# Replacing residues in a nanobody against acyl carrier protein

An exposed phenylalanine stood near one end of the site, on a helical surface that mixed hydrophobic and acidic side chains. It belonged to the target, a bacterial acyl carrier protein, and facing it was a 112-residue nanobody. Every structure and binding outcome described here was computed, not measured.

Target sequence: MKETKQLLKDLKNLISKETGVSREEIALNSHFEEDLNIDTFEFANLMISVEEVFNVEINPEDIEKIKTVQNLLHFLEDNL

Starting nanobody: EVQLVESGGGLVQAGGSLRLSCVASGIIRPLVWMAWYRQPPGNERDWVATIAGDRTYYADSVKGRFTVSRDNAKNTLYLQMNSLEPEDTATYYCWDLGNNIWGQGTLVTVSS

Folding the sequences together gives this model.
């Protein structure tokens, strides 16, 4: 879907900006910690940025489910 | 190493107030995303409140009665609990996402 492709592009840009991981390294199935080496502190800051940029609330139950880029994308699709 | 220690729990009558504290020690990284949970006797642990950056969020069951706050100079997270009800009886835990650590809990008992 065109909106999903744009959302993924925007999400990859944000992840790259906040963590320093290159956009080319970010895939839908990338695990934030295991594949992208984004630790829990960086992840916490990324979640704050996602909340601010996309104007969503990420509660602790959502945090527990967000392990991959695809998980975060699906969360955004459901909450935008 | 990072430790979180909750305090301030106790026995209170319905309608009363308590203030819980969560003191962090051994901090290597700033505390940016923290939450309070509670576990009622015999039940699962439930989310209560979150402070993330400058934003605060509350579970519907406590909204308007509970206030989460943080004192960065003391590395302390607070939960002000007002208008307590027997249903608020639980062990209360604090959690820090960035360090991925839980406290040991503090028991709050609200009598009718």
């Amino acid at each position: 879907m065109k909106e999903t492709k744009q959302l993924l592009k925007d999400l990859k840009n944000l992840i790259s900006k906040e963590t320093g991981v290159s956009r080319e390294e970010i895939a839908l199935n990338s695990h934030f910690e295991e594949d992208l080496n984004i630790d829990t502190f960086e992840f916490a800051n990324l979640m704050i940025s996602v909340e601010e940029v996309f104007n969503v609330e990420i509660n602790p139950e959502d945090i527990e489910k967000i392990k991959t880029v695809q998980n975060l994308l699906h969360f955004l699709e459901d909450n935008l | 190493e990072v430790q979180l220690v909750e305090s301030g729990g106790g026995l209170v009558q319905a309608g009363g107030s308590l203030r819980l504290s969560c003191v962090a020690s051994g901090i290597i990284r700033p505390l940016v995303w923290m939450a309070w949970y509670r576990q009622p006797p015999g039940n699962e642990r439930d989310w209560v409140a979150t402070i993330a950056g400058d934003r605060t969020y509350y579970a519907d069951s406590v909204k308007g009665r509970f206030t989460v706050s943080r004192d960065n100079a003391k590395n302390t997270l607070y939960l002000q609990m007002n208008s307590l009800e027997p249903e608020d009886t639980a062990t209360y835990y604090c959690w820090d996402l960035g360090n991925n650590i839980w406290g040991q809990g503090t028991l709050v008992t609200v009598s009718s």

Numbering runs sequentially along each chain, not by an antibody scheme. Each variant was compared with the parent sequence, the best design up to that point.

Variant 1. With Gly53Ser and Gly98Asp, predicted binding suffered badly. Gly53, in the nanobody's CDR2 loop, had only grazed target Ile48, while the backbone of Gly98 in CDR3 had hydrogen-bonded to target Thr40 and Phe41. The variant could not be placed reliably. An aspartate may have been unwelcome on this acidic surface, though its effect could not be separated from the serine's.

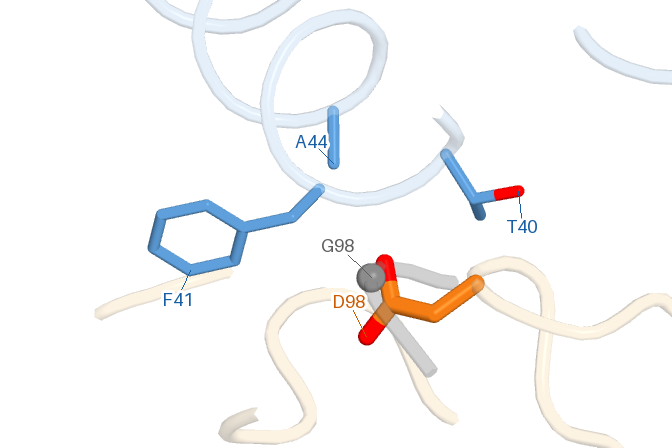
Gly98Asp beside target Thr40, Phe41 and Ala44, with the old side chain in gray, the new one in orange and target residues in blue. Each close-up shows one of several predicted models, with close polar atoms joined by dashes; the text follows the consensus of the predictions, so the two can differ.

Variant 2. Once Pro30Asn and Val32Lys were introduced, the modelled interaction weakened sharply. In CDR1, Pro30 had rested against target Phe41 and Val32 against target Ile48. No dependable complex emerged, plausibly because two hydrophobic contacts had been handed to polar side chains, one of them charged.

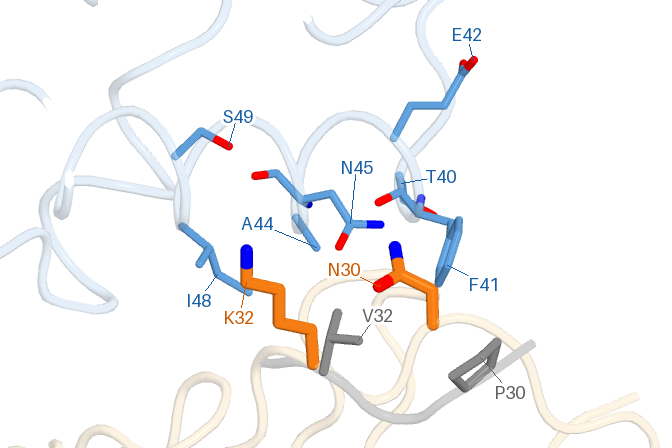
Pro30Asn and Val32Lys, overlaid on the parent's pose, with target residues including Phe41 and Ile48.

Variant 3. Following Ala52Phe and Tyr57His, the nanobody was predicted to bind far worse than the parent sequence. In CDR2, Ala52 had brushed target Ile48 and Glu51, and Tyr57 had lain against target Glu51 and Glu57. The new arrangement was uncertain, but a rigid ring may have fitted poorly where the alanine had been.

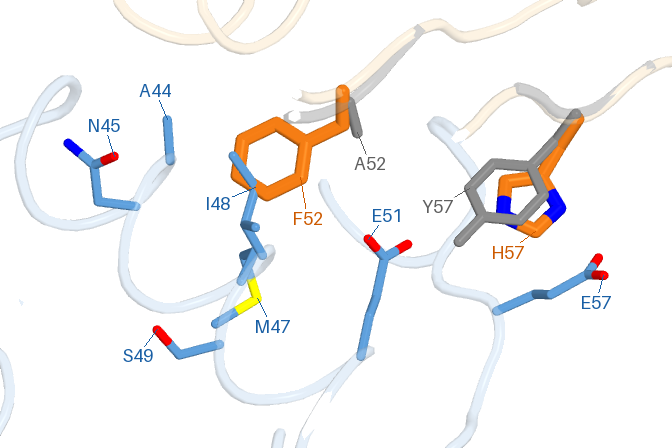
Ala52Phe and Tyr57His, overlaid on the parent's pose, near target Ile48, Glu51 and Glu57.

Variant 4. The thing to know about Val32Ser and Gly98Ala was that they greatly weakened the predicted interaction. Val32 had covered target Ile48, and Gly98 had made backbone hydrogen bonds to target Thr40 and Phe41. Serine is a poor partner for an isoleucine, which offered one explanation, although there was no trustworthy structure to check it against.

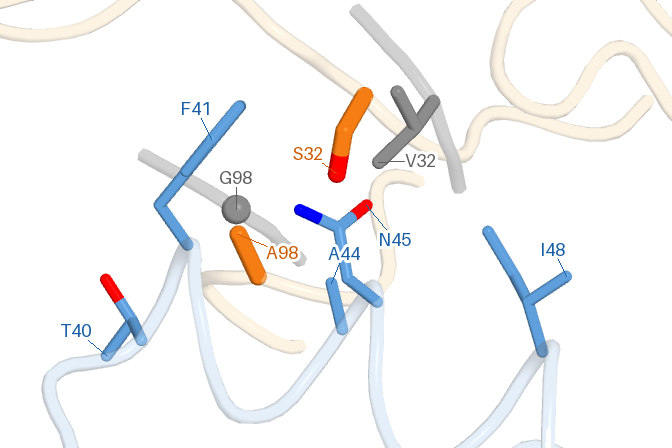
Val32Ser and Gly98Ala with target residues including Thr40, Phe41 and Ile48.

Variant 5. As for Arg29Val and Tyr57Trp, computed binding fell steeply. Arg29 in CDR1 had formed a salt bridge with target Asp39 and leaned on target Phe41. Valine could supply neither its charge nor its reach, and tryptophan put a larger ring at the position facing target Glu51 and Glu57. Either change might explain why no clear binding mode appeared.

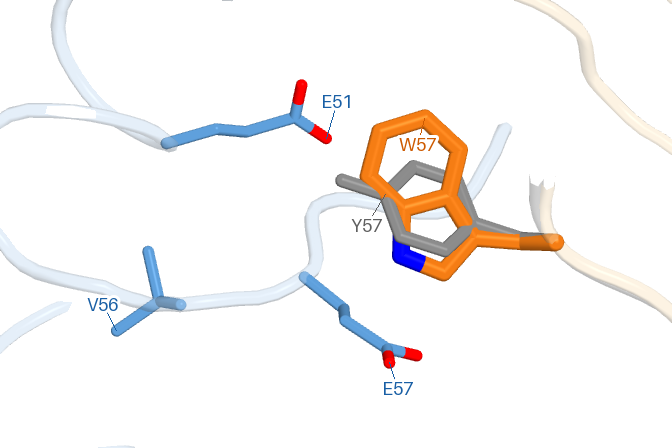
Tyr57Trp, overlaid on the parent's pose, with target Glu51, Val56 and Glu57.

Variant 6. Once Trp33Met and Ala52Tyr went in, the predicted interaction became much weaker. Trp33 in CDR1 had spanned target Ile48, Ile58, Pro60 and Ile63, while Ala52 had made only glancing contact. The variant's placement was unreliable. Flexible methionine may have been a poor substitute for a flat ring, and tyrosine may have crowded position 52.

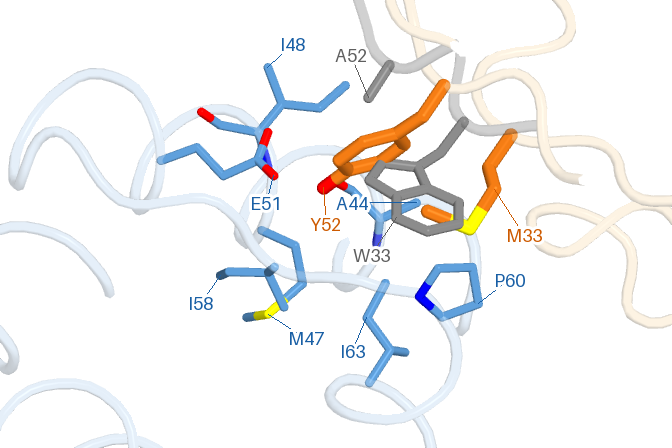
Trp33Met and Ala52Tyr among target residues including Ile48, Glu51, Ile58, Pro60 and Ile63.

Variant 7. After Gly53Ile and Tyr57Thr, the nanobody was expected to bind about as well as the parent sequence. Ile53 settled against target Ile48, which glycine had hardly reached. Thr57 kept the tyrosine's contact with target Glu57, lost that with Glu51 and hydrogen-bonded to Asn59. Nanobody Arg55 gained a salt bridge to target Glu51 and a hydrogen bond to the target's Ile58 backbone, and framework Trp47 met target Glu61. These additions brought no clear advantage, so the starting design remained the parent.

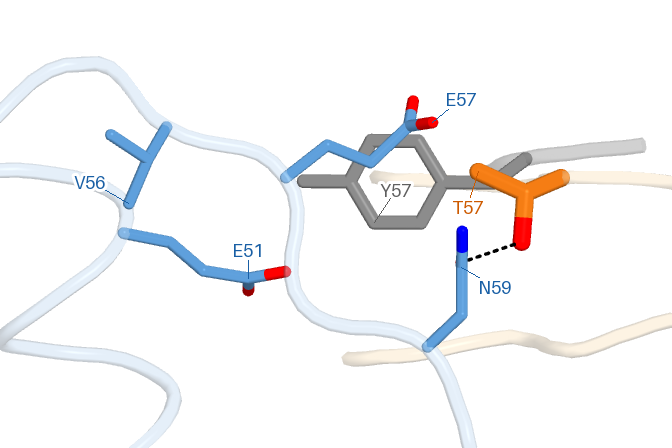
Tyr57Thr with target Glu51, Val56, Glu57 and Asn59.

Variant 8. The effect of Arg55Val and Leu97Glu was a far weaker modelled interaction. Arg55 in CDR2 had hydrogen-bonded to the backbone of target Glu51, and Leu97 in CDR3 had nestled among target Phe43, Ala44 and Ile63. No convincing complex remained. Burying a carboxylate in that hydrophobic patch would probably be costly, and losing the arginine may have added to the cost.

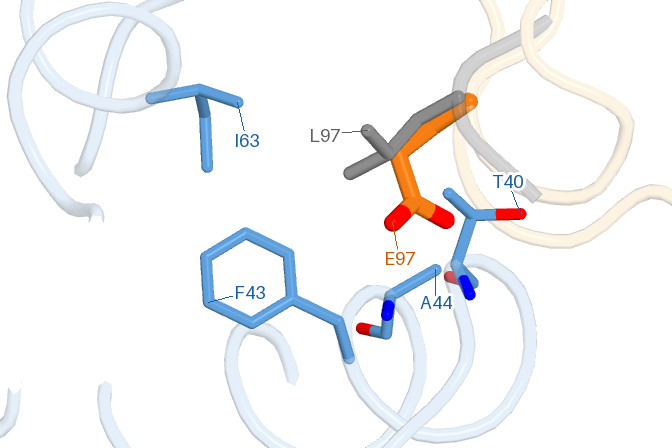
Leu97Glu, overlaid on the parent's pose, with target Thr40, Phe43, Ala44 and Ile63.

Variant 9. With Arg29Trp and Ala52Tyr, predicted binding suffered heavily. The first replacement removed the charge that had paired with target Asp39, and the second put a bulky ring where alanine had skimmed target Ile48 and Glu51. Both were plausible causes, but the variant's geometry was too uncertain to choose between them.

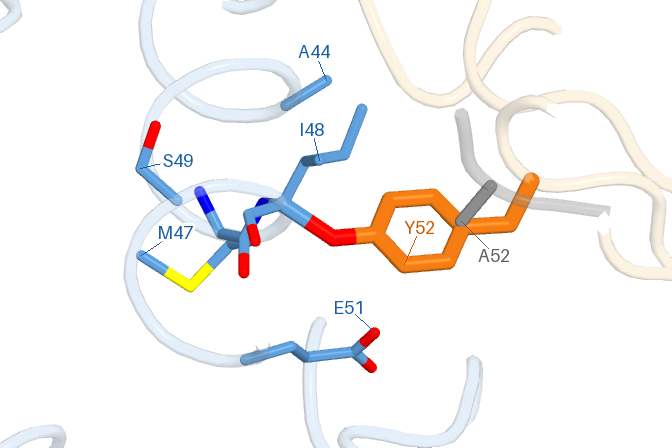
Ala52Tyr with target residues including Met47, Ile48 and Glu51.

Variant 10. Once Arg29Trp and Gly98Val were introduced, the computed interaction weakened drastically. Tryptophan again could not reproduce the salt bridge to target Asp39, and branched valine may have obstructed the backbone's close approach to target Thr40 and Phe41. The new contacts could not be established.

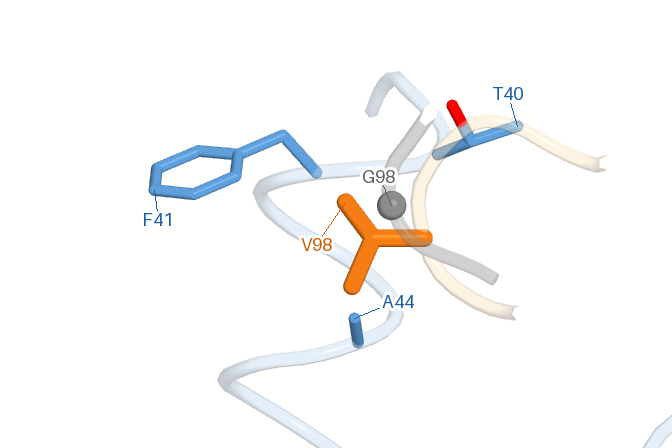
Gly98Val, overlaid on the parent's pose, with target Thr40, Phe41 and Ala44.

Variant 11. Following Arg55Asp and Tyr57Leu, the nanobody was predicted to hold the target far less well than the parent sequence did. Aspartate could not donate the arginine's hydrogen bond to the backbone of target Glu51, and leucine replaced the ring that had lain on target Glu51 and Glu57. The model gave no settled orientation, possibly because the aspartate repelled those glutamates.

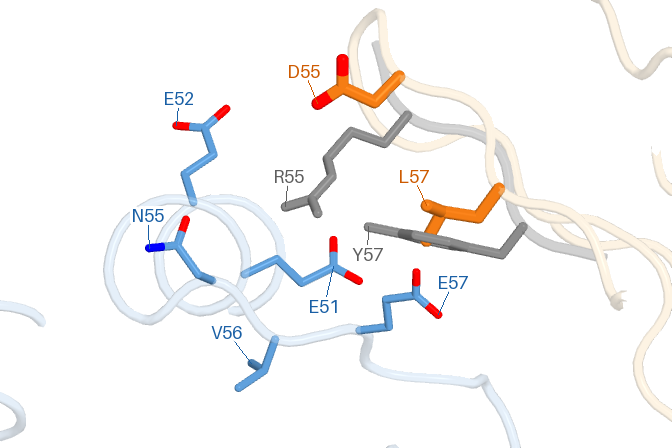
Arg55Asp and Tyr57Leu with target residues including Glu51, Glu52 and Glu57.

Variant 12. The thing to know about Tyr57Arg and Asn99Gln was that they strengthened the predicted interaction. Where tyrosine had simply packed, Arg57 formed a salt bridge with target Glu51 and hydrogen-bonded to target Asn59 and the Ile58 backbone, while still lying against Glu57. Gln99 in CDR3, like the asparagine, only grazed target Thr40, and framework Trp47 lost contact with target Asn59. A long, positive side chain in this acidic region seemed the likelier source of the gain, though neither replacement was tested alone. This variant became the parent sequence.

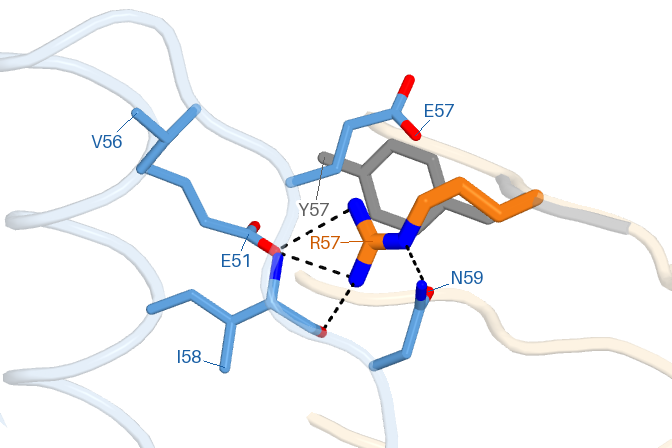
Tyr57Arg with target Glu51, Val56, Glu57, Ile58 and Asn59.

Variant 13. In the case of Val32Ile and Gly53Arg, predicted binding suffered. Ile32 kept the valine's contacts with target Phe41 and Ile48 and added Ala44 and Asn45. Arg53, replacing a glycine that scarcely met the surface, pressed on target Ile48, hydrogen-bonded to Asn45 and formed a salt bridge with Glu52. These richer contacts did not explain the decline, and neither replacement was kept.

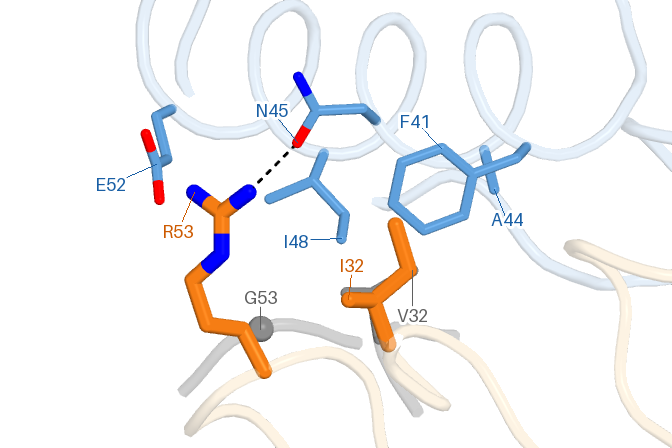
Val32Ile and Gly53Arg with target Phe41, Ala44, Asn45, Ile48 and Glu52.

Variant 14. Once Ile28Thr and Ala52Lys were in place, the modelled interaction weakened. Position 28 in CDR1 made no lasting target contact before or after. Lys52 went beyond the alanine's light touch, pairing with target Glu51 and hydrogen-bonding to the target's Ile58 backbone. Nanobody Arg57, meanwhile, traded its salt bridge with target Glu51 for one with Glu57, and nanobody Val32 and Trp33 lost target Phe41 and Pro60, respectively. The lysine may have competed with the arginine for a partner. The parent sequence stayed.

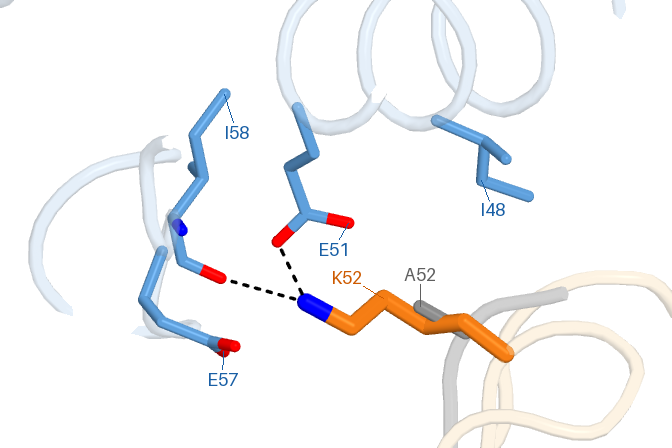
Ala52Lys with target Ile48, Glu51, Glu57 and Ile58.

Variant 15. Following Trp33Phe and Gly98Ala, the nanobody was predicted to bind far better than the parent sequence. Trp33 had touched target Ile48, Pro60 and Ile63, whereas the smaller Phe33 lay along the target helix at Met47, Ile48 and Glu51. Ala98 exchanged the glycine's two backbone hydrogen bonds for packing against target Thr40. Among other shifts, framework Tyr37 took over from Arg57 in hydrogen-bonding to target Asn59, and Arg57 added a salt bridge to target Glu57. The pair may have let the nanobody seat itself better, though neither could be credited alone. Alanine was evidently acceptable here, which cast more suspicion on Val32Ser in variant 4. Both replacements were carried forward.

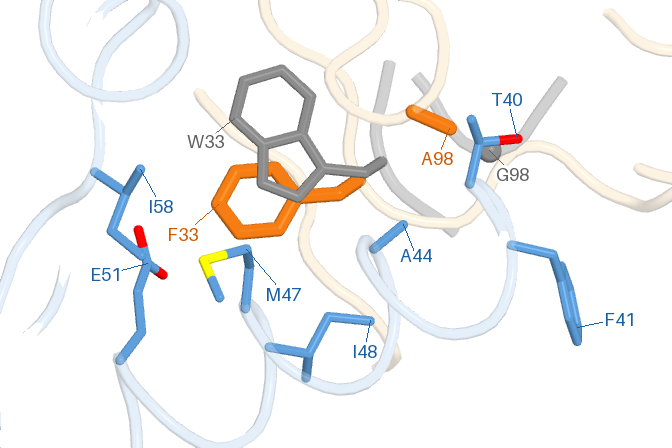
Trp33Phe and Gly98Ala with target residues including Thr40, Met47, Ile48 and Glu51.

Variant 16. The upshot of Pro30Arg and Ala98Pro was a much weaker predicted interaction. Position 30 only brushed target Phe41 with either side chain. Pro98 kept the contact with target Thr40 and added Ala44, but nanobody Val32 lost that same alanine, and nanobody Gln99 lost a hydrogen bond to Thr40. Proline's constrained backbone may have distorted CDR3. Neither replacement was retained.

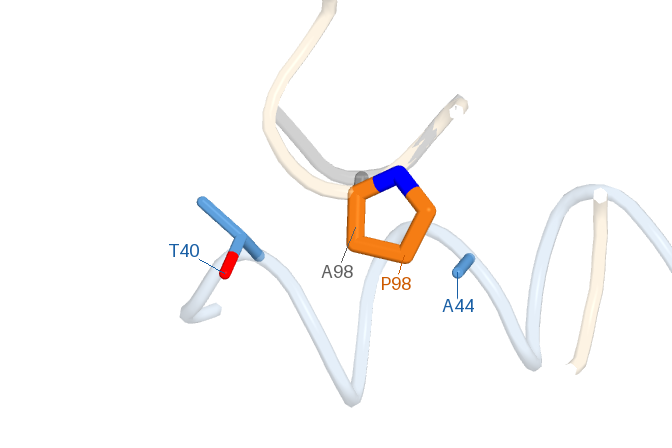
Ala98Pro with target Thr40 and Ala44.

The best design overall was variant 15, which carried Trp33Phe, Tyr57Arg, Gly98Ala and Asn99Gln and was predicted to bind far better than the starting nanobody.

Final sequence: EVQLVESGGGLVQAGGSLRLSCVASGIIRPLVFMAWYRQPPGNERDWVATIAGDRTRYADSVKGRFTVSRDNAKNTLYLQMNSLEPEDTATYYCWDLAQNIWGQGTLVTVSS

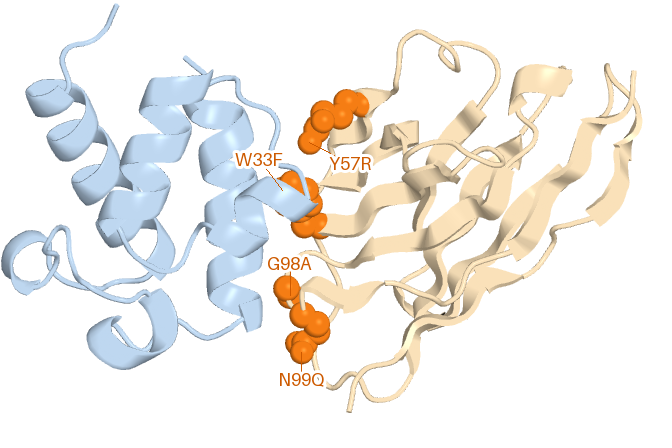
The whole final complex, with the target in pale blue, the nanobody in pale orange and the side chains that differ from the start as orange spheres.

Against this target, the predictions favored a hydrophobic center flanked by well-placed positive charges. Nanobody Val32, Phe33 and Leu97 supplied moderately sized nonpolar side chains for target Phe43, Ala44, Met47, Ile48 and Ile63, while the nanobody's aromatic Tyr37, Trp95 and Trp102 gathered around target Pro60. On the flanks, Arg29 paired with target Asp39, and Arg57 with target Glu51 and Glu57. A small Ala98 and a hydrogen-bonding Gln99 suited target Thr40.

Because replacements came in pairs, the warnings were less certain. The predictions disfavored variants with polar residues at nanobody positions 32 or 97, new acidic side chains, bulk at 52, loss of the arginines at 29 or 55, or anything larger than alanine at 98. Extra contacts, even salt bridges, were not enough by themselves to improve predicted binding.